# Mutating a nanobody against a gamma-glutamylcyclotransferase family protein

The target was a gamma-glutamylcyclotransferase family protein from Gammaproteobacteria.

Target sequence: MAGFLLSGVSIDGAGAVRVFVYGTLRKGQANHGQLRSAEFLGRHRTEPEFRMLDLGPYPGVARGGRTAITGEVYAINQTILVRLDRLEDYPQTYDRERLATPWGPAFIYLYRWPTLDSPTVASGDWPSHRARRS

Starting nanobody, numbered sequentially along its chain: QVQLQESGGGLVQPGGSLRLSCAASGSTISDYVMGWYRQVPGKERELVATIYSDGRTGFADSARGRFTISRGNAKNTVYLQMNNLKPEDTAVYYCWSPGLGGSPRNTWGQGTQVTVSS

In silico complex, binder last:
């Protein structure tokens, strides 16, 4: 009964499906409820190879900067992954890539649209930036 | 439903000016990134101007110094002032927002034609 994997895109042989969330899915943020049943693995800060963009009510992250992104890693199932893909309008608005974490590779949603002189979040920490924005 | 409606396009001579308007309905615009794309037939859309929630603006190199972007929050409208227009500015101009109404989906207007006389 328990003790074998029945579903998901990646099962045991490729490792658990994990997501790195940095914005409205983080603890205390508006969309965190999407992760209510997910296992929190820990906080993580990436290598400083990104830019965090202020898109108004939520951030975007893109490669090609010097910002380390502060976020949270969750173990998720296929049902949650489908919901997150819908939330992020994957693959249209955001694409996903794999990111190394201490718990193994995790998906990160990366913003796909160009920006012009966009304000950046130099700290790489969206909740702190959101609270101070005025 | 969140909607964007452009107006103010038309035919102008080189060196002329136009002011495009983008009225939003179904959401206020004050906290959102708003912008303008343009599209020449057969080419991909090009982002030409943005205005950010903190009031900062950004421009493509082709528009910098000639275009300005502003918002009138009381009228829930974004404006694109285009000065010193050139034939290469001929395009359909689309109002755009990457997250208007709180959804991380692009919202587009229907477009307004700008033609700088050939």
């Amino acid at each position: 009964m328990a003790g074998f994997l029945l579903s998901g895109v990646s099962i045991d042989g490729a490792g658990a499906v994990r997501v790195f969330v940095y914005g409205t899915l983080r603890k205390g943020q508006a969309n965190h409820g999407q992760l209510r049943s997910a296992e929190f693995l820990g906080r993580h800060r990436t290598e400083p190879e990104f830019r965090m963009l202020d898109l108004g009510p939520y951030p975007g992250v893109a490669r090609g900067g010097r910002t380390a992104i502060t976020g949270e890693v969750y173990a998720i199932n296929q049902t949650i992954l489908v919901r997150l893909d819908r939330l992020e309008d994957y693959p249209q608005t955001y694409d996903r890539e794999r990111l190394a974490t201490p718990w193994g590779p995790a998906f990160i949603y990366l913003y796909r649209w160009p920006t012009l002189d966009s304000p950046t979040v130099a700290s790489g920490d969206w909740p702190s930036h959101r609270a101070r924005r005025s | 439903q969140v909607q964007l409606q452009e107006s103010g396009g038309g035919l102008v001579q080189p060196g002329g000016s136009l002011r495009l308007s983008c009225a939003a309905s179904g959401s206020t615009i004050s906290d959102y990134v708003m912008g303008w794309y343009r599209q020449v037939p057969g080419k991909e859309r090009e982002l030409v101007a943005t205005i950010y929630s903190d009031g900062r603006t950004g421009f493509a190199d082709s528009a910098r110094g000639r275009f300005t972007i502003s918002r009138g929050n009381a009228k829930n409208t974004v404006y694109l002032q285009m000065n010193n227009l050139k034939p290469e500015d001929t395009a359909v101009y689309y109002c755009w927002s990457p997250g208007l109404g709180g959804s991380p989906r692009n919202t587009w207007g229907q477009g307004t034609q700008v033609t700088v006389s050939s």

All structures and binding changes here were predicted by a computer model, and none was measured.

## Step 1: Y52→F and D54→T

With Y52→F and D54→T in CDR2, the nanobody was predicted to bind far more weakly than the incumbent, the best design so far. Its Y52 had lain along target residues L116 to P119 and hydrogen-bonded to the L116 backbone, while its D54 only grazed P119. The variant could not be placed reliably. Phenylalanine lacks tyrosine's hydroxyl, a plausible cause, but the mutations were not separated. The starting design remained the incumbent.

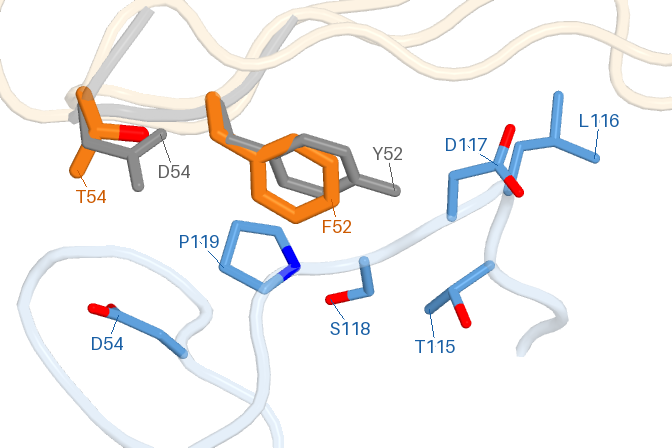
Y52→F and D54→T overlaid on the earlier pose near target D54 and T115 to P119, with old side chains gray, new ones orange and target residues blue. Only one of the repeated predictions is pictured each time, with dashes for its possible hydrogen bonds; the text counts only contacts that most of the models share.

## Step 2: S53→H and G58→T

The CDR2 pair S53→H and G58→T gave far weaker predicted binding and was dropped. The nanobody's S53 had only brushed target D54, G56 and R133, and its G58 had skimmed L116 and D117. Both mutations added bulk close to the target, but with no dependable model of the complex, this step could not show which mattered.

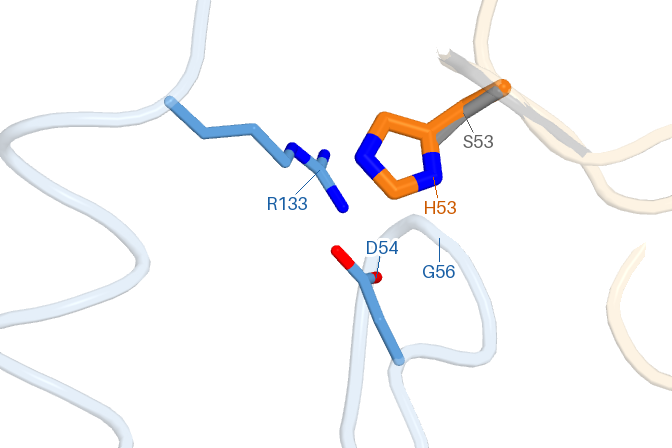
S53→H overlaid on the earlier pose, with target D54, G56 and R133.

## Step 3: G58→I and F59→Y

A variant carrying G58→I and F59→Y in CDR2 was predicted to bind much more weakly and was set aside. Both original residues had lightly touched target L116 and D117, and the variant had no well-defined binding mode. Glycine may have left room that a branched side chain would crowd, although F59→Y could also have contributed.

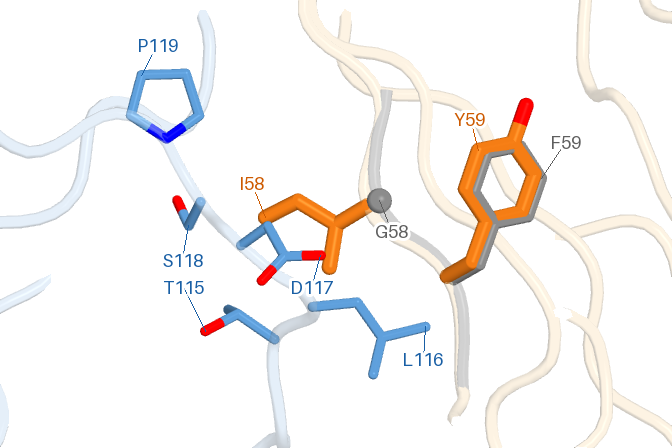
G58→I and F59→Y overlaid on the earlier pose, beside target T115 to P119.

## Step 4: D31→E

Predicted binding was essentially unchanged by D31→E in CDR1, so the incumbent stayed. Aspartate and the longer glutamate both only grazed target G56 and P57. Extending the acid apparently brought no useful partner within reach.

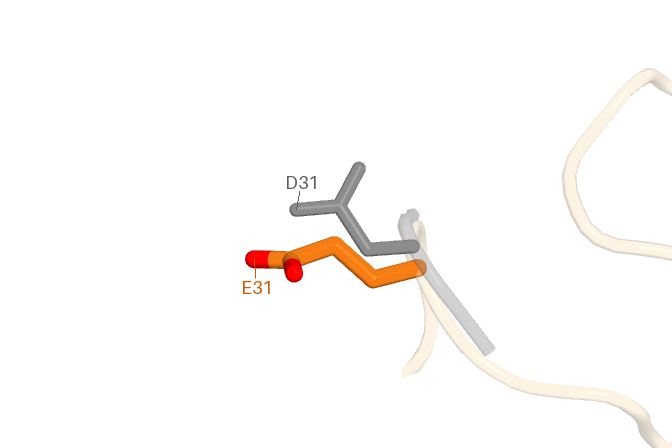
D31→E, with no target residue close enough to be drawn.

## Step 5: R56→E

The CDR2 charge reversal R56→E was predicted to bind more weakly and was not kept. Arginine had rested against target P119, whereas the glutamate variant's position was uncertain. The same target loop carries D117, so an added negative charge may have been unwelcome.

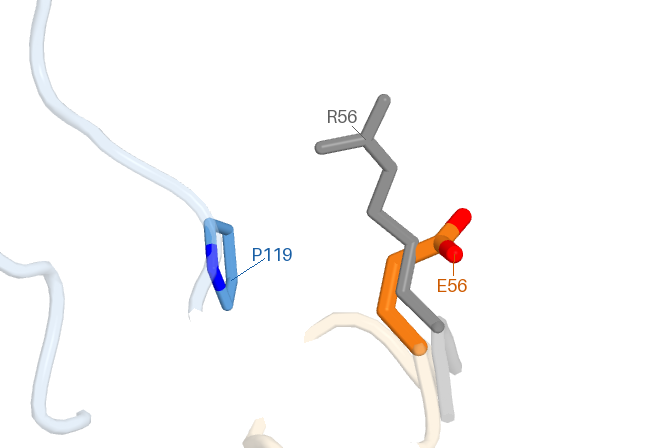
R56→E beside target P119.

## Step 6: N106→I

With N106→I in CDR3, the nanobody was predicted to bind far more tightly, and this design became the incumbent. Asparagine had leaned on target W113, and isoleucine contacted both W113 and T93. The nanobody's W96 also settled against W113, while its G99 lost a backbone hydrogen bond to target Y58.

Target W113 already touched the nanobody's Y37 and W108. Replacing a polar amide with a compact hydrocarbon probably completed a hydrophobic cluster around that ring, outweighing the lost bond.

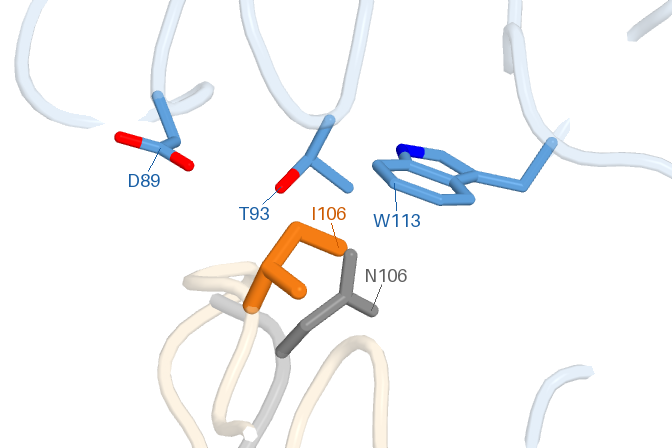
N106→I with target D89, T93 and W113.

## Step 7: V33→T and D54→Y

Combining V33→T in CDR1 with D54→Y in CDR2 made predicted binding much weaker, and neither was retained. Valine's nonpolar contact with target L55 gave way to a hydrogen bond from threonine to the L55 backbone. At nanobody position 54, aspartate had lain against target P119, while tyrosine met R133 instead. The nanobody's G99 regained its bond to target Y58.

The added hydrogen bonds evidently did not compensate. Lost hydrophobic packing or the bulky tyrosine could each have been responsible.

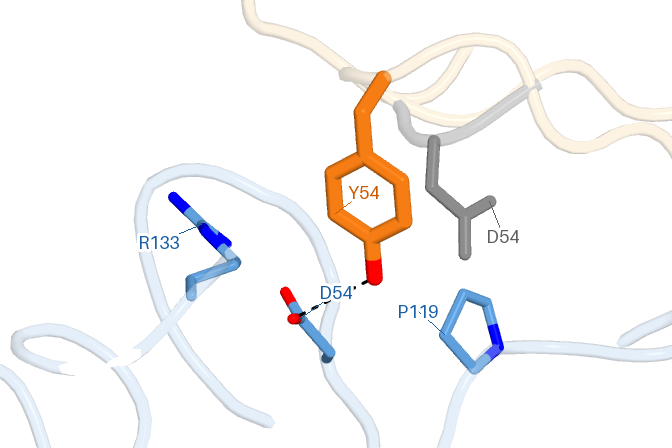
D54→Y with target D54, P119 and R133.

## Step 8: T50→R

T50→R in CDR2 was predicted to bind far more weakly, leaving the incumbent in place. Threonine had hydrogen-bonded to the backbone of target L116 in the starting design, but by now only just touched that residue. No convincing complex emerged with arginine, whose long, charged side chain probably could not fit beside this loop.

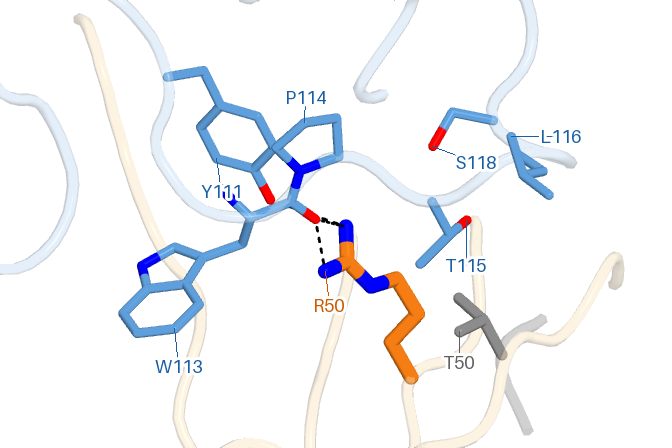
T50→R with target Y111, W113 to L116, and S118.

## Step 9: S53→M

Weaker binding was predicted for S53→M in CDR2, which was discarded. Serine had grazed target D54 and G56. Methionine pressed against G56 and R133, while the nanobody's P104 lost its contact with target Y94. A nonpolar side chain may have been a poor match for a patch bordered by charged residues, even though it filled more space.

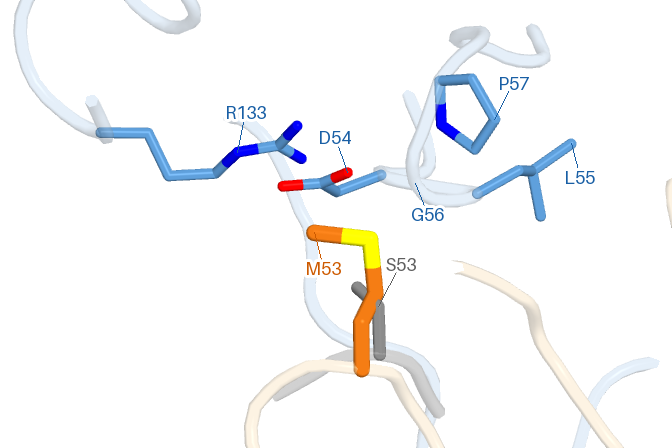
S53→M with target D54 to P57 and R133.

## Step 10: R105→K

After R105→K in CDR3, the nanobody was predicted to bind about as tightly as before, and arginine was retained. Lysine still lay against target D89 but did not reproduce arginine's salt bridge to it. That bridge therefore seemed to contribute little, as is common for ion pairs that compete with water.

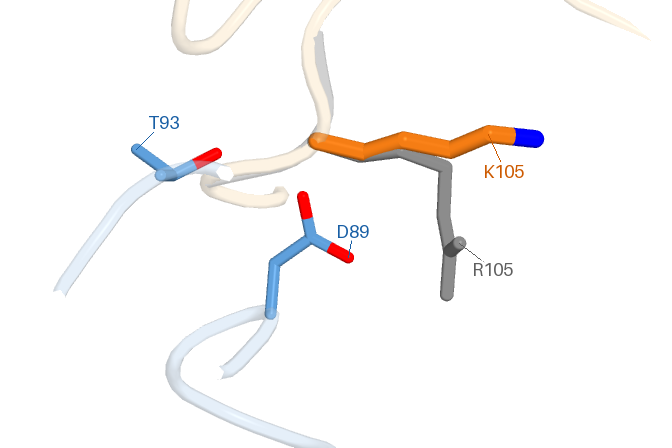
R105→K with target D89 and T93.

## Step 11: Y52→Q

The single CDR2 mutation Y52→Q was predicted to bind much more weakly and went no further. Tyrosine had covered target L116 to P119 and bonded to the L116 backbone, while the glutamine variant found no reliable placement. Glutamine can form hydrogen bonds but has no broad, rigid ring. Read alongside step 1, this suggested that the site might need both the ring and its hydroxyl.

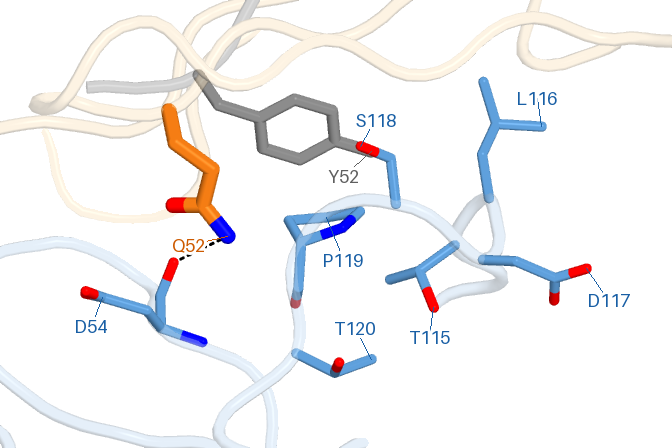
Y52→Q with target D54 and T115 to T120.

## Step 12: D31→G

D31→G in CDR1 made no appreciable difference to predicted binding, and the incumbent held. Glycine skimmed target G56 and P57 just as aspartate had. Since the side chain could be lengthened or removed without consequence, it appeared to do little at the interface.

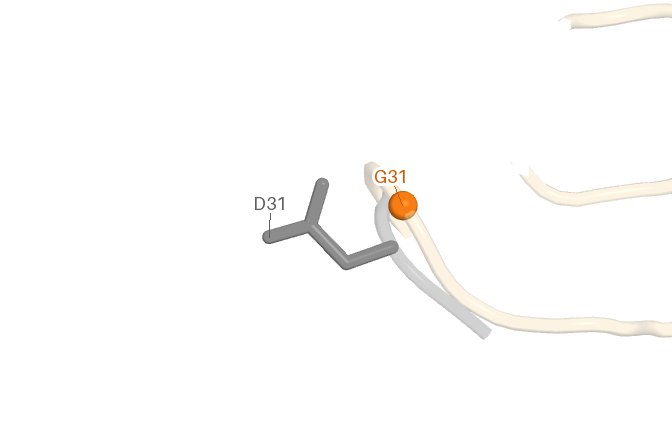
D31→G, with no target residue near enough to be shown.

## Step 13: W96→N and P104→T

Together, W96→N and P104→T in CDR3 were predicted to bind far more weakly, and both were dropped. The nanobody's W96 had rested on target W113. Its P104 had nestled against target Y58, E88, T93 and Y94, with a backbone hydrogen bond to T93. The variant could not be positioned with confidence. Two contact patches had been altered at once, so neither mutation could be singled out.

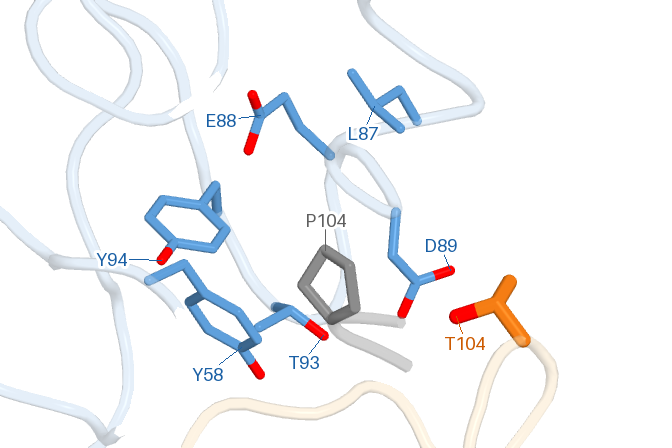
P104→T overlaid on the earlier pose, with target Y58, L87 to D89, T93 and Y94.

## Step 14: R56→Q

The R56→Q variant in CDR2 was predicted to bind about as well as the incumbent and did not replace it. Glutamine preserved the contact with target P119. Elsewhere, the nanobody's F59 backbone gained a hydrogen bond to target D117 and its R105 gained one to the backbone of target R86, while its Y52 lost contact with D117.

Positive charge thus seemed dispensable here. Because glutamine and glutamate are similar in shape, the loss in step 5 probably came from the negative charge.

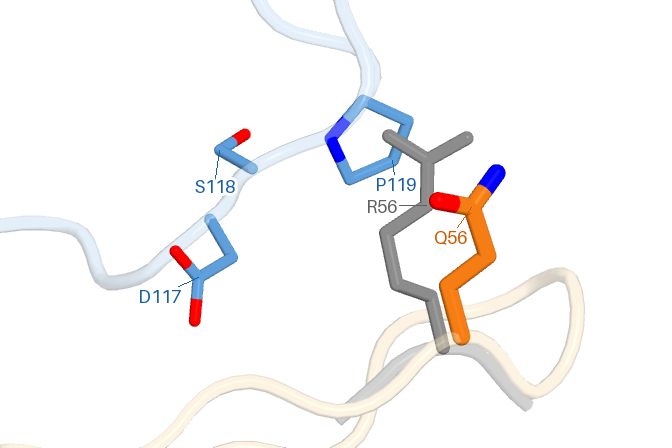
R56→Q with target D117, S118 and P119.

## Step 15: S53→H

Introduced alone, S53→H in CDR2 was predicted to bind more tightly, and it joined I106 in the new incumbent. Where serine had only brushed target D54 and G56, histidine packed against both and hydrogen-bonded to D54. Its ring probably supplied the reach that serine lacked and the polarity that methionine lacked.

This also pointed to G58→T, or the combination, as the trouble in step 2, although that step had used an earlier design.

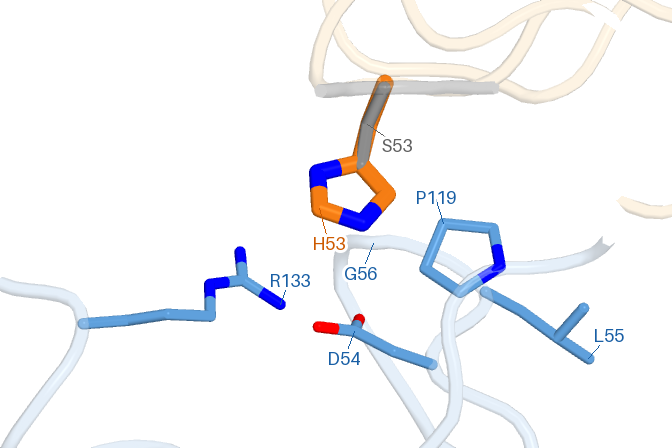
S53→H with target D54, L55, G56, P119 and R133.

## Step 16: Y52→K and G58→M

Predicted binding became far weaker with Y52→K and G58→M in CDR2, so the incumbent stood. The pair removed the tyrosine that held target L116 to P119 and enlarged the glycine beside L116 and D117. No trustworthy arrangement was found. Every earlier variant altered at either position had also fared badly, so either mutation might have been enough.

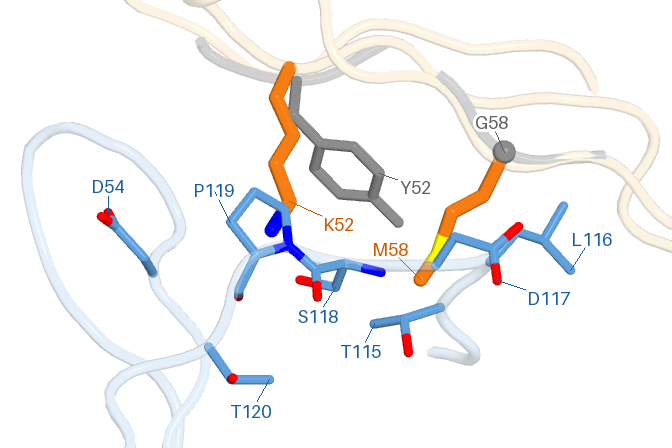
Y52→K and G58→M overlaid on the earlier pose, with target D54 and T115 to T120.

## Step 17: I106→Y

With I106→Y in CDR3, the nanobody was predicted to bind much more weakly, and isoleucine stayed. Isoleucine had packed against target T93 and W113, but tyrosine made no lasting contact with the target. The nanobody's L47 also lost target P114, and its H53 lost both packing and hydrogen bonding with target D54. Such distant losses suggested that the ring was too large for the site and had shifted the whole nanobody.

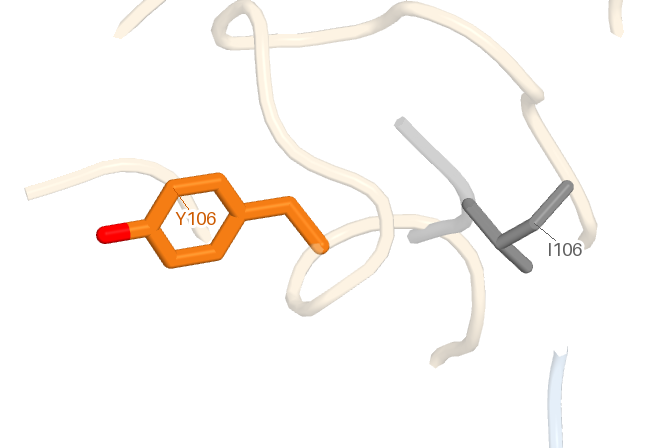
I106→Y with the old binder overlaid on the new pose and no target residue close enough to be drawn.

## Step 18: D31→E and P104→R

Pairing D31→E in CDR1 with P104→R in CDR3 gave tighter predicted binding, and both were carried forward. The nanobody's E31 only grazed target L55, G56 and P57. Its R104 kept proline's packing against target Y58, E88 and Y94 and the backbone bond to T93. It added contact with L87, a hydrogen bond to T24 and a salt bridge to E88, while the neighbouring nanobody residue R105 lost its bridge to target D89.

Arginine probably supplied the gain, since D31→E alone had been neutral in step 4, albeit in an earlier design. Its long stem could lie against the target's tyrosines while its charged tip reached polar partners.

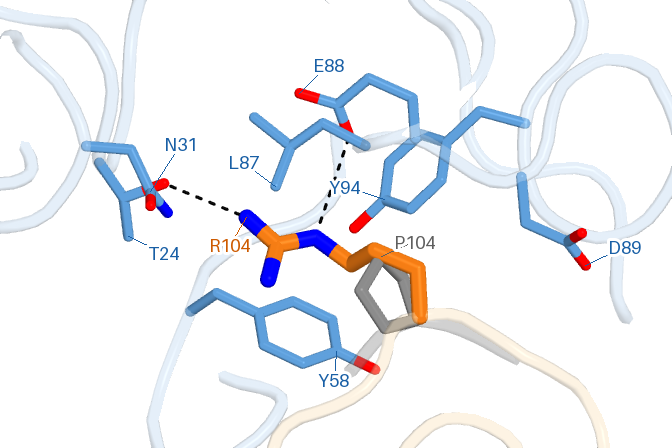
P104→R with target T24, N31, Y58, L87, E88, D89 and Y94.

## The final design

The best design carried D31→E, S53→H, P104→R and N106→I. It was predicted to bind far more tightly than the starting nanobody, with a confidently modelled interface.

Final sequence: QVQLQESGGGLVQPGGSLRLSCAASGSTISEYVMGWYRQVPGKERELVATIYHDGRTGFADSARGRFTISRGNAKNTVYLQMNNLKPEDTAVYYCWSPGLGGSRRITWGQGTQVTVSS

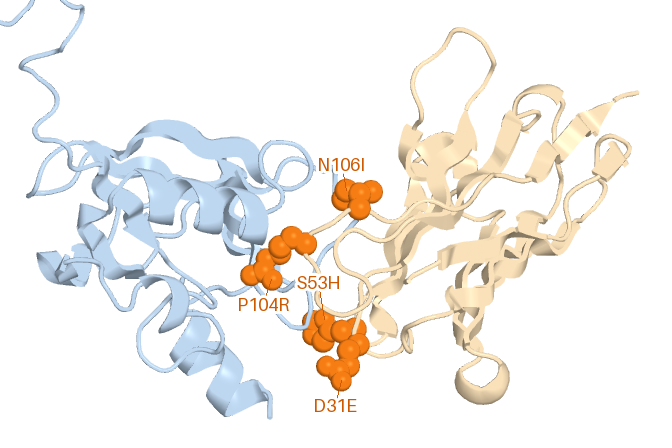
The whole final complex, with the target pale blue, the nanobody pale orange and side chains that differ from the start shown as orange spheres.

## What this target wants from a binder

The predictions favored a hydrophobic cluster around target W113, built from the nanobody's Y37, W96, W108 and I106. Position 106 did best with a compact aliphatic side chain, rather than asparagine or tyrosine.

Along the rest of that target loop, they favored keeping the nanobody's Y52 against L116 to P119, supported by its L47 on P114 to L116 and its R64 paired with D117. Arginine at nanobody position 50 and glutamate at 56 were disfavored. Glycine looked safest at 58, though it was only ever changed alongside another residue.

Polar side chains were favored where they reached a specific partner: histidine at nanobody position 53 for target D54, and probably arginine at 104 for target E88 and T24. Between these sites, the nanobody's Y32, V33 and P98 contacted target P57, L55 and Y58, respectively.

Nanobody position 31 tolerated glutamate or glycine, 56 tolerated glutamine and 105 tolerated lysine. Extra contacts alone did not ensure tighter predicted binding, and the model favored side chains that matched the local size and polarity while leaving the rest of the interface largely intact.